# Nanobody changes against Protein NATD1 from Pristionchus

The target, Protein NATD1 from Pristionchus (possibly a single domain of it): MSVAARVEHIRKSMQFVIKLGGSIPDAHLAYKPVAGNEKVLDFYHTFVPKEAGGKGLAKVLVEAGFKYAGDEGLKVRPTCSYIAKFVEKGATPEQIKVVEDSFKPKL

The starting nanobody, numbered sequentially along the chain: QVQLQESGGGLVQAGGSLRLSCAASGSIFSIDEMGWYRQAPGKEREFVATIYSGGITKYADSVKGRFTISRDNAKNTVYLQMNSLKPEDTAVYYCAVYDIIDFDGGVHTLYWGQGTQVTVSS

All structures and outcomes here are computed predictions, and none has been tested at the bench.

## F103N

F103N, in CDR3, leaves predicted affinity about where it was. The binder's Phe103 lies against Tyr82, Lys85 and Phe86 on a target helix, whereas the smaller, polar Asn only grazes Tyr82 and Lys85. The contacts don't explain why giving up that packing costs so little. The starting design remains the parent.

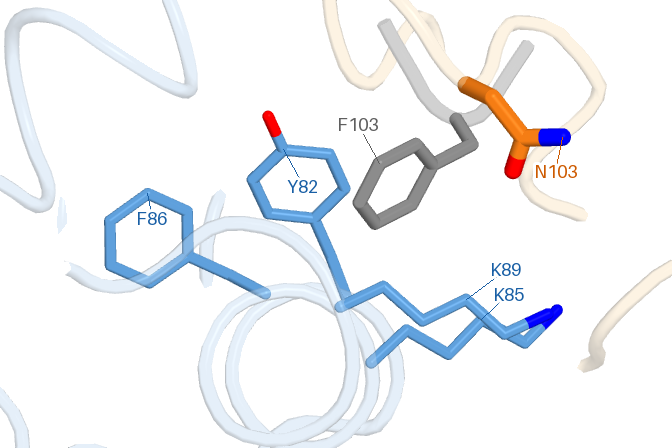
F103N beside target Tyr82, Lys85 and Phe86, with the old side chain gray, the new one orange and the target's residues blue. In every panel, a dashed line is a polar contact in that particular model; the description keeps to bonds found in a majority of the models.

## D32Y, E33D, I56E and G105Y

Changing all three CDRs with D32Y, E33D, I56E and G105Y gives a predicted loss. In the parent, Asp32 hydrogen-bonds to the target's His45, and Glu33 just reaches it. The binder's Ile56 rests on target Lys32, Asp42 and Tyr44, while its Gly105 brushes Val48, Leu57 and Ala58.

The mutant cannot be placed reliably on the target. A carboxylate near Asp42 or a large ring in place of a glycine could each be unfavorable, but the effects can't be separated. None of the changes is kept.

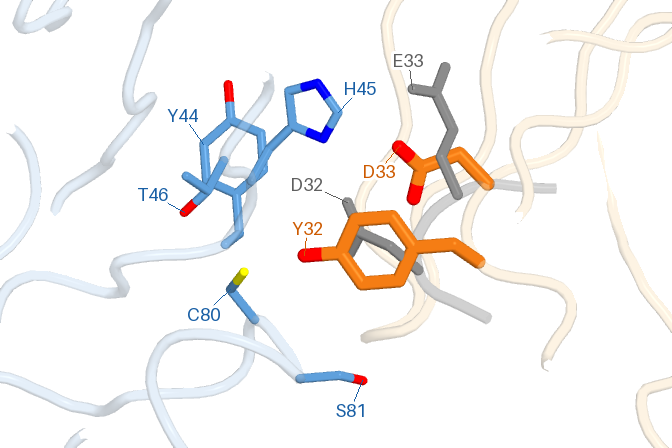
D32Y and E33D near target Tyr44, His45, Thr46, Cys80 and Ser81.

## E33D and G54A

With E33D in CDR1 and G54A in CDR2, predicted affinity is far lower. The binder's Glu33 and Gly54 make only glancing contact, with target His45 and Thr79 respectively, yet the mutant has no dependable docking position. Such light contacts don't account for the size of the loss, and the parent stays.

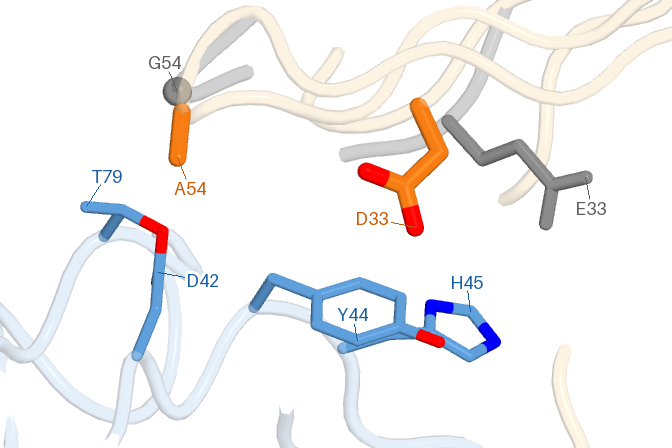
E33D and G54A laid onto the parent's pose, near target Asp42, Tyr44, His45 and Thr79.

## V107H

The CDR3 change V107H is essentially neutral for predicted affinity. The binder's Val107 sits against target Lys50 and Gly53. His keeps those contacts and reaches Val48, and the binder's Gly105 picks up a backbone hydrogen bond with target Gly54. There seems to be room for a ring here, though the added contacts bring no clear benefit and the change is not adopted.

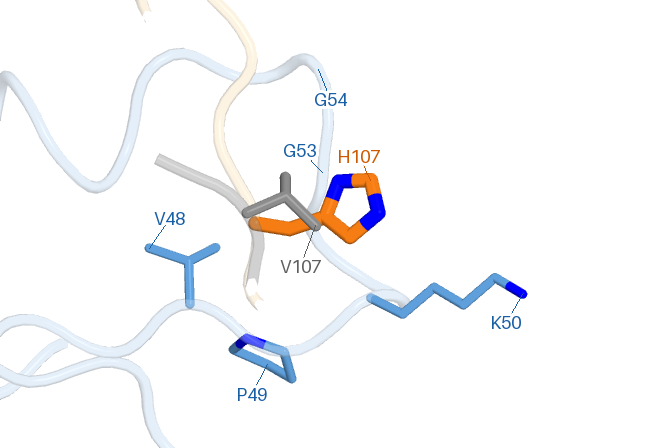
V107H beside target Val48, Pro49, Lys50, Gly53 and Gly54.

## Y52N

Y52N, in CDR2, brings a large predicted loss. The parent's Tyr52 packs against Tyr44 and His45, neighbors on a target strand, and with Asn there the complex no longer has a well-defined pose. A short amide probably offers these two rings too little surface. Tyr52 is retained.

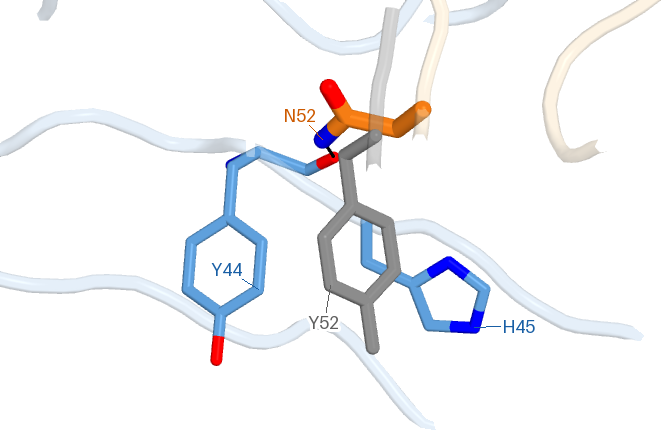
Y52N next to target Tyr44 and His45.

## Y52R

Predicted affinity is much lower with Y52R. Arg is long and ends in a flat group that can stack on rings, but the binder's Tyr52 contacts with target Tyr44 and His45 give way to an uncertain pose. Reach is apparently not enough when the side chain is flexible and charged, so the parent stands.

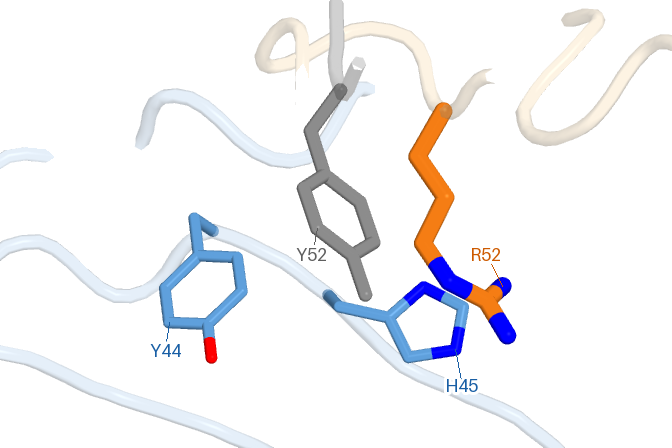
Y52R alongside target Tyr44 and His45.

## Y52L

The Y52L mutant shows a large predicted loss. Leu is hydrophobic, but it lacks the flat face that the binder's Tyr52 can offer target Tyr44 and His45, and no convincing pose emerges. This suggests that the site needs a particular shape as well as nonpolar surface. The change is dropped.

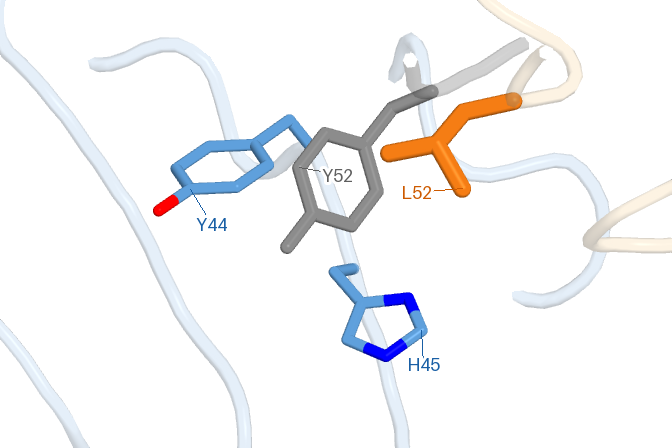
Y52L with target Tyr44 and His45.

## Y52I and G54I

Pairing Y52I with G54I in CDR2 makes predicted affinity far lower. The first change removes the ring that lies on target Tyr44 and His45. The second puts a branched side chain where the binder's glycine skims target Thr79. The docking becomes unreliable, and this mutant alone can't tell us which change is responsible. Neither is kept.

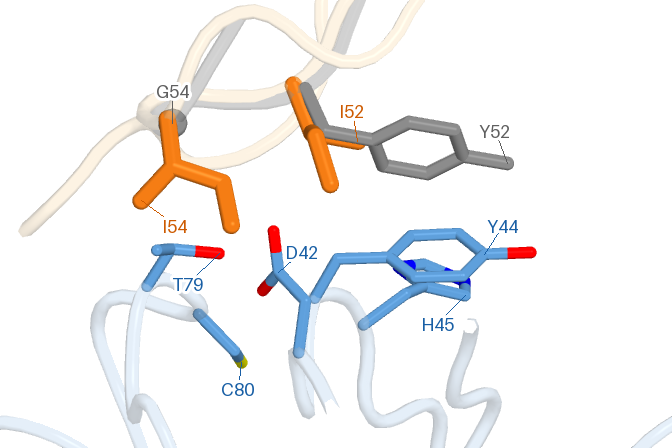
Y52I and G54I superposed on the parent's pose, near target Asp42, Tyr44, His45, Thr79 and Cys80.

## Y52I

On its own, Y52I produces a large predicted loss. Replacing the binder's ring at target Tyr44 and His45 is thus enough to unsettle the pose, without G54I. Amide, charged and aliphatic side chains all fall short here, which points to aromatic packing as the likely requirement. The parent is unchanged.

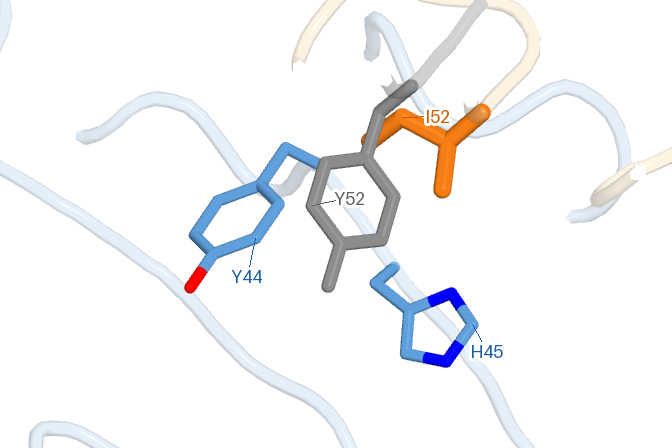
Y52I by target Tyr44 and His45.

## Y52L and G105I

Together, Y52L in CDR2 and G105I in CDR3 give much lower predicted affinity. The parent has Tyr52 on target Tyr44 and His45, and Gly105 lightly touching Val48, Leu57 and Ala58, while the mutant has no trustworthy pose. Since Y52L does this by itself, we learn only that G105I does not rescue it. Both are set aside.

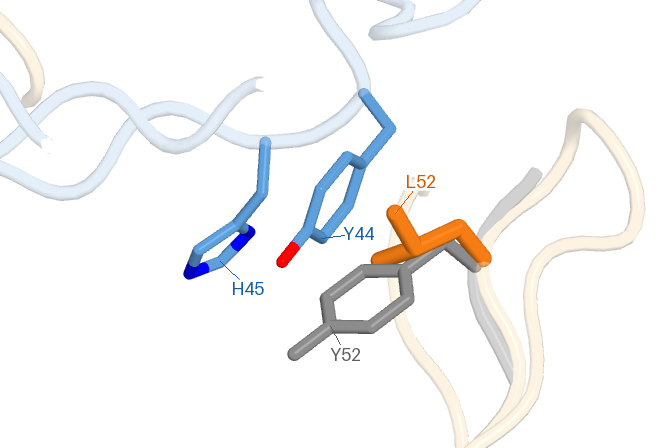
Y52L laid onto the parent's pose, beside target Tyr44 and His45.

## D104Y and V107Y

Two CDR3 changes, D104Y and V107Y, give a predicted gain. The binder's Asp104 grazes target Gly56 and Tyr82, and Tyr104 grazes only Gly56. Tyr107 keeps the valine's contacts with target Lys50 and Gly53 and extends to Val48. The binder's Gly105 gains a backbone hydrogen bond with target Gly54, and its His108 gains a hydrogen bond to the Val48 backbone.

CDR3 may be seated more snugly along this target loop. However, His107 made similar contacts without a gain, and neither tyrosine is tested alone, so the credit belongs to the pair. This mutant becomes the parent.

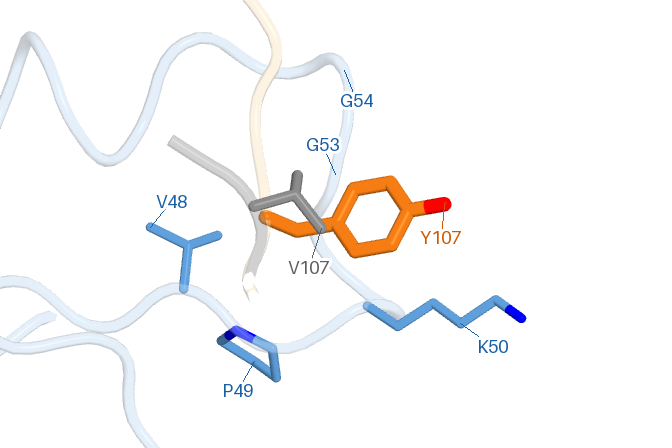
V107Y beside target Val48, Pro49, Lys50, Gly53 and Gly54.

## D32N

Predicted affinity is higher with D32N in CDR1. The binder's Asp32 hydrogen-bonds only to target His45. Asn keeps that bond, adds hydrogen bonds to the backbone of Tyr44 and Ser81, and packs against Cys80. The binder's Glu33 also settles against His45.

The two side chains are almost the same size, but an amide can donate hydrogen bonds as well as accept them, and it is easier to bury than a charged carboxylate. That probably suits a site lined with backbone groups. Asn32 is carried forward.

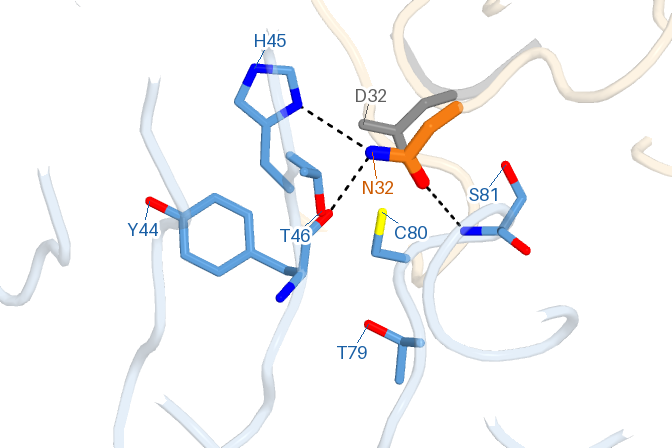
D32N among target Tyr44, His45, Thr46, Thr79, Cys80 and Ser81.

## Y107T

Y107T, in CDR3, comes with a predicted loss. The parent's Tyr107 spans target Val48, Lys50 and Gly53, of which Thr keeps only Gly53. Thr does hydrogen-bond to the backbone of target Gly54, but the binder's Gly105 loses its own bond to that residue. In this setting, one hydrogen bond seems to be traded for another while packing is lost, and Tyr107 stays.

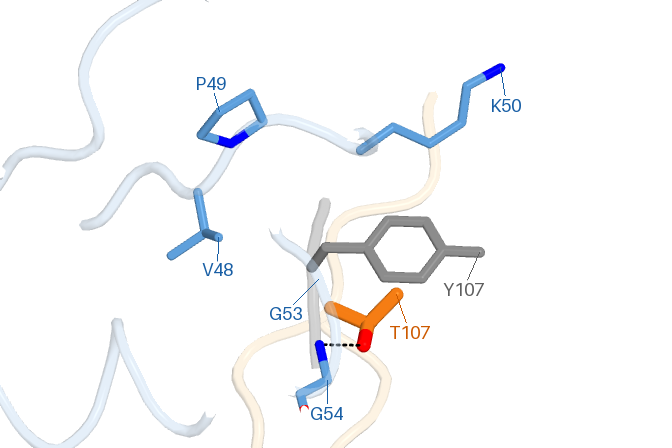
Y107T near target Val48, Pro49, Lys50, Gly53 and Gly54.

## S30I, E33D, Y98L and Y107R

A large predicted loss follows S30I and E33D in CDR1 combined with Y98L and Y107R in CDR3. The parent's Ser30 hydrogen-bonds to target Ser81 and rests on Lys85. Its Glu33 lies against His45, Tyr98 against Phe47, and Tyr107 against Val48, Lys50 and Gly53.

The mutant gives up a hydroxyl at position 30 and two rings, and puts a positive charge where it could meet target Lys50. Any of these might contribute to its poorly defined pose. The parent is kept.

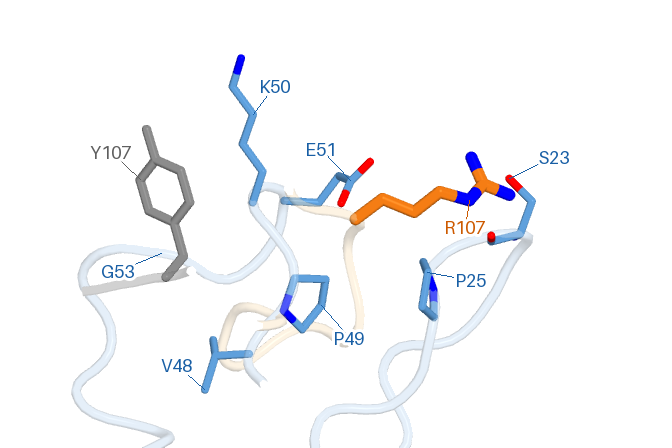
Y107R superposed on the parent's pose, near target Val48, Pro49, Lys50, Glu51 and Gly53.

## I100F, Y104D, Y107T and H108F

With I100F, Y104D, Y107T and H108F, all in CDR3, predicted affinity is higher. The binder's Ile100 packs only on target Tyr82, while Phe100 covers Ser81, Tyr82 and Lys85. His108 lies on target Phe47 and hydrogen-bonds to the backbone of Thr46 and Val48. Phe108 trades these interactions for packing against Thr46, Val48, Ala58 and Tyr82. Position 104 returns to Asp and still just brushes target Gly56, and Thr107 exchanges the tyrosine's packing for a hydrogen bond to the Gly54 backbone.

The effects extend beyond CDR3. The binder's Glu33 now hydrogen-bonds to target His45, and its Lys58 both hydrogen-bonds to and packs on Tyr44. Meanwhile the binder's Phe29 leaves target Lys85, Ser30 loses its bond to Ser81, and Asn32 loses its bond to His45.

Y107T alone was unfavorable, so its effect is either outweighed or different here. The two phenylalanines flanking target Tyr82 are a plausible source of the gain, though neither is isolated. All four changes pass into the new parent.

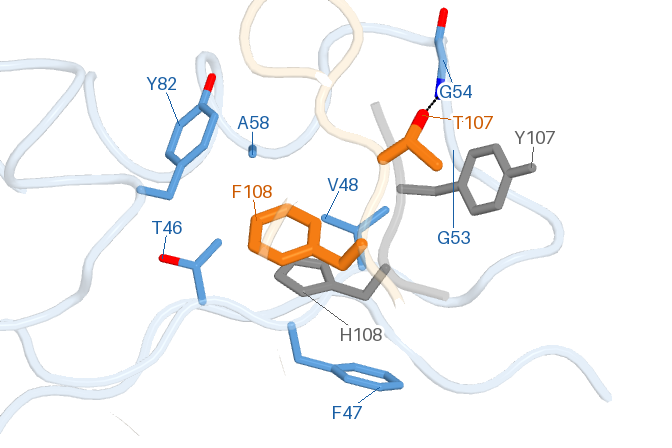
H108F and Y107T with target Thr46, Phe47, Val48, Gly53, Gly54, Ala58 and Tyr82.

## S30A, Y52Q, F100R and F108L

The mutant carrying S30A, Y52Q, F100R and F108L has far lower predicted affinity. The parent's Ser30 makes only slight contact with target Ser81, but the other changes all remove rings: Tyr52 from target Tyr44 and His45, Phe100 from the helix around Tyr82, and Phe108 from between Thr46, Val48, Ala58 and Tyr82. No reliable pose remains. Given the other results at position 52, Y52Q could be sufficient, so little can be concluded about the rest. None is adopted.

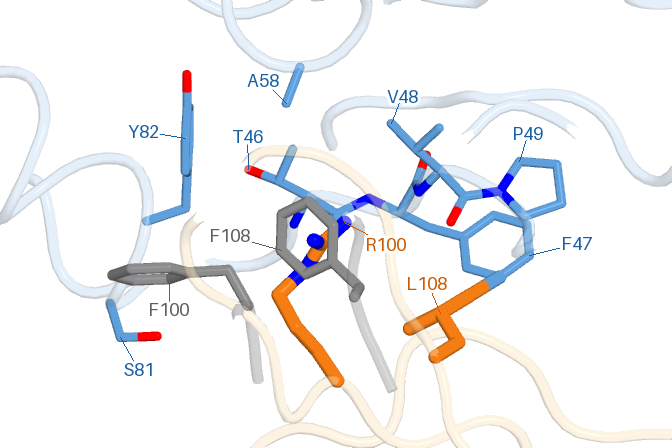
F108L and F100R near target Thr46, Phe47, Val48, Ala58, Ser81 and Tyr82.

## E33D and Y98D

E33D in CDR1 with Y98D in CDR3 results in a large predicted loss. The binder's Asp33 hydrogen-bonds to target His45 just as Glu33 does. Tyr98, however, packs on target His45 and Phe47 and hydrogen-bonds to the Val48 backbone, whereas Asp98 makes no lasting contact.

The surroundings shift too. The binder's Asn32 exchanges its contacts with target Tyr44 and Cys80 for a hydrogen bond to Ser81, Ser53 bonds to the backbone of Thr79 and Ser81, and Ile56 comes off Lys32. Losing Tyr98 is the more obvious explanation, but every mutant containing E33D has fared worse than its parent, so that change can't be cleared. The parent stays.

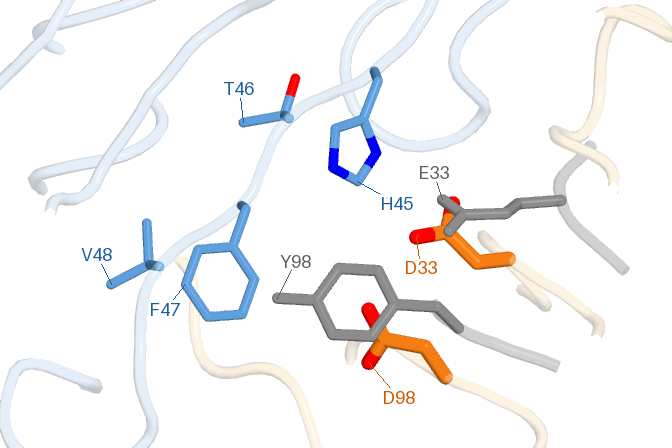
Y98D and E33D beside target His45, Thr46, Phe47 and Val48.

## N32Y, Y98I, F100D and F103L

Predicted affinity is much lower with N32Y in CDR1 plus Y98I, F100D and F103L in CDR3. The parent's compact Asn32 hydrogen-bonds to the backbone of target Tyr44 and touches Cys80, where a tyrosine may not fit. The other changes take the binder's rings away from target His45 and Phe47 (Tyr98), from Ser81, Tyr82 and Lys85 (Phe100), and from Tyr82, Lys85 and Phe86 (Phe103). The mutant's placement is uncertain and no single change can be blamed. It is discarded.

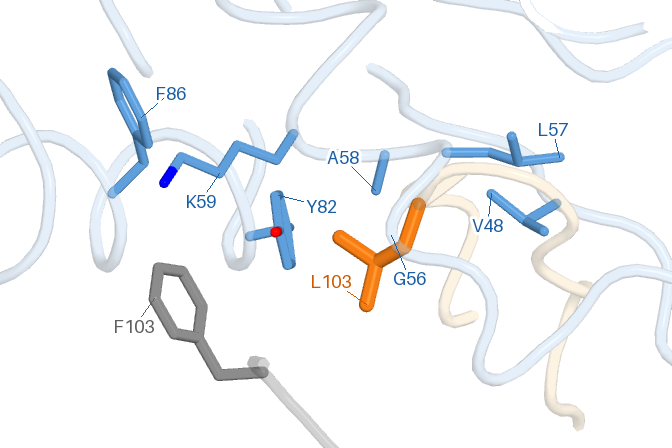
F103L laid onto the parent's pose, near target Gly56, Leu57, Ala58, Tyr82 and Phe86.

## The final design and what the target wants

The best design differs from the start by D32N, I100F, V107T and H108F. Its predicted affinity is far higher, although confidence in the modelled interface is only moderate.

Its sequence is: QVQLQESGGGLVQAGGSLRLSCAASGSIFSINEMGWYRQAPGKEREFVATIYSGGITKYADSVKGRFTISRDNAKNTVYLQMNSLKPEDTAVYYCAVYDFIDFDGGTFTLYWGQGTQVTVSS

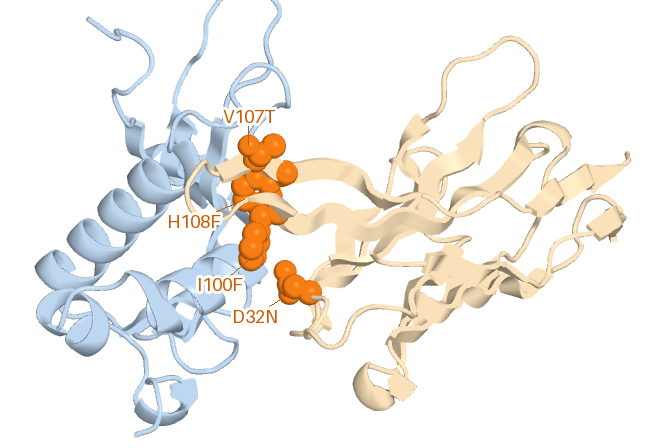
The final complex, with the target pale blue, the binder pale orange and the side chains that differ from the start as orange spheres.

The predictions favor aromatic side chains along the target strand from Tyr44 to Phe47. The binder's Tyr52, on target Tyr44 and His45, has the strongest support, since every replacement tried, none of them aromatic, brings a large predicted loss. Tyr98, on His45 and Phe47, also looks worth keeping, though it is only ever changed alongside other residues.

Around these rings, the predictions prefer a small neutral amide at binder position 32, where Asn reaches the backbone of target Tyr44. The binder's Glu33 hydrogen-bonds to target His45, while Ile56 and Lys58 help cover Tyr44.

Around target Tyr82, the favored design uses Phe100 and Phe108, which are supported as part of a group of changes. The binder's Phe103 packs there too, but proves replaceable by Asn in the starting design. The target's loop from Gly54 to Gly56 is met by backbone hydrogen bonds from the binder's Gly105, with Thr107 bonding to Gly54. The best side chain at position 107 appears to depend on the rest of CDR3.

Above all, the predictions argue against nonaromatic residues at binder position 52. More tentatively, because the evidence comes from combined changes, they disfavor removing Tyr98, shortening Glu33, putting a bulky ring at position 32, or adding side chains at the binder's Gly54 and Gly105.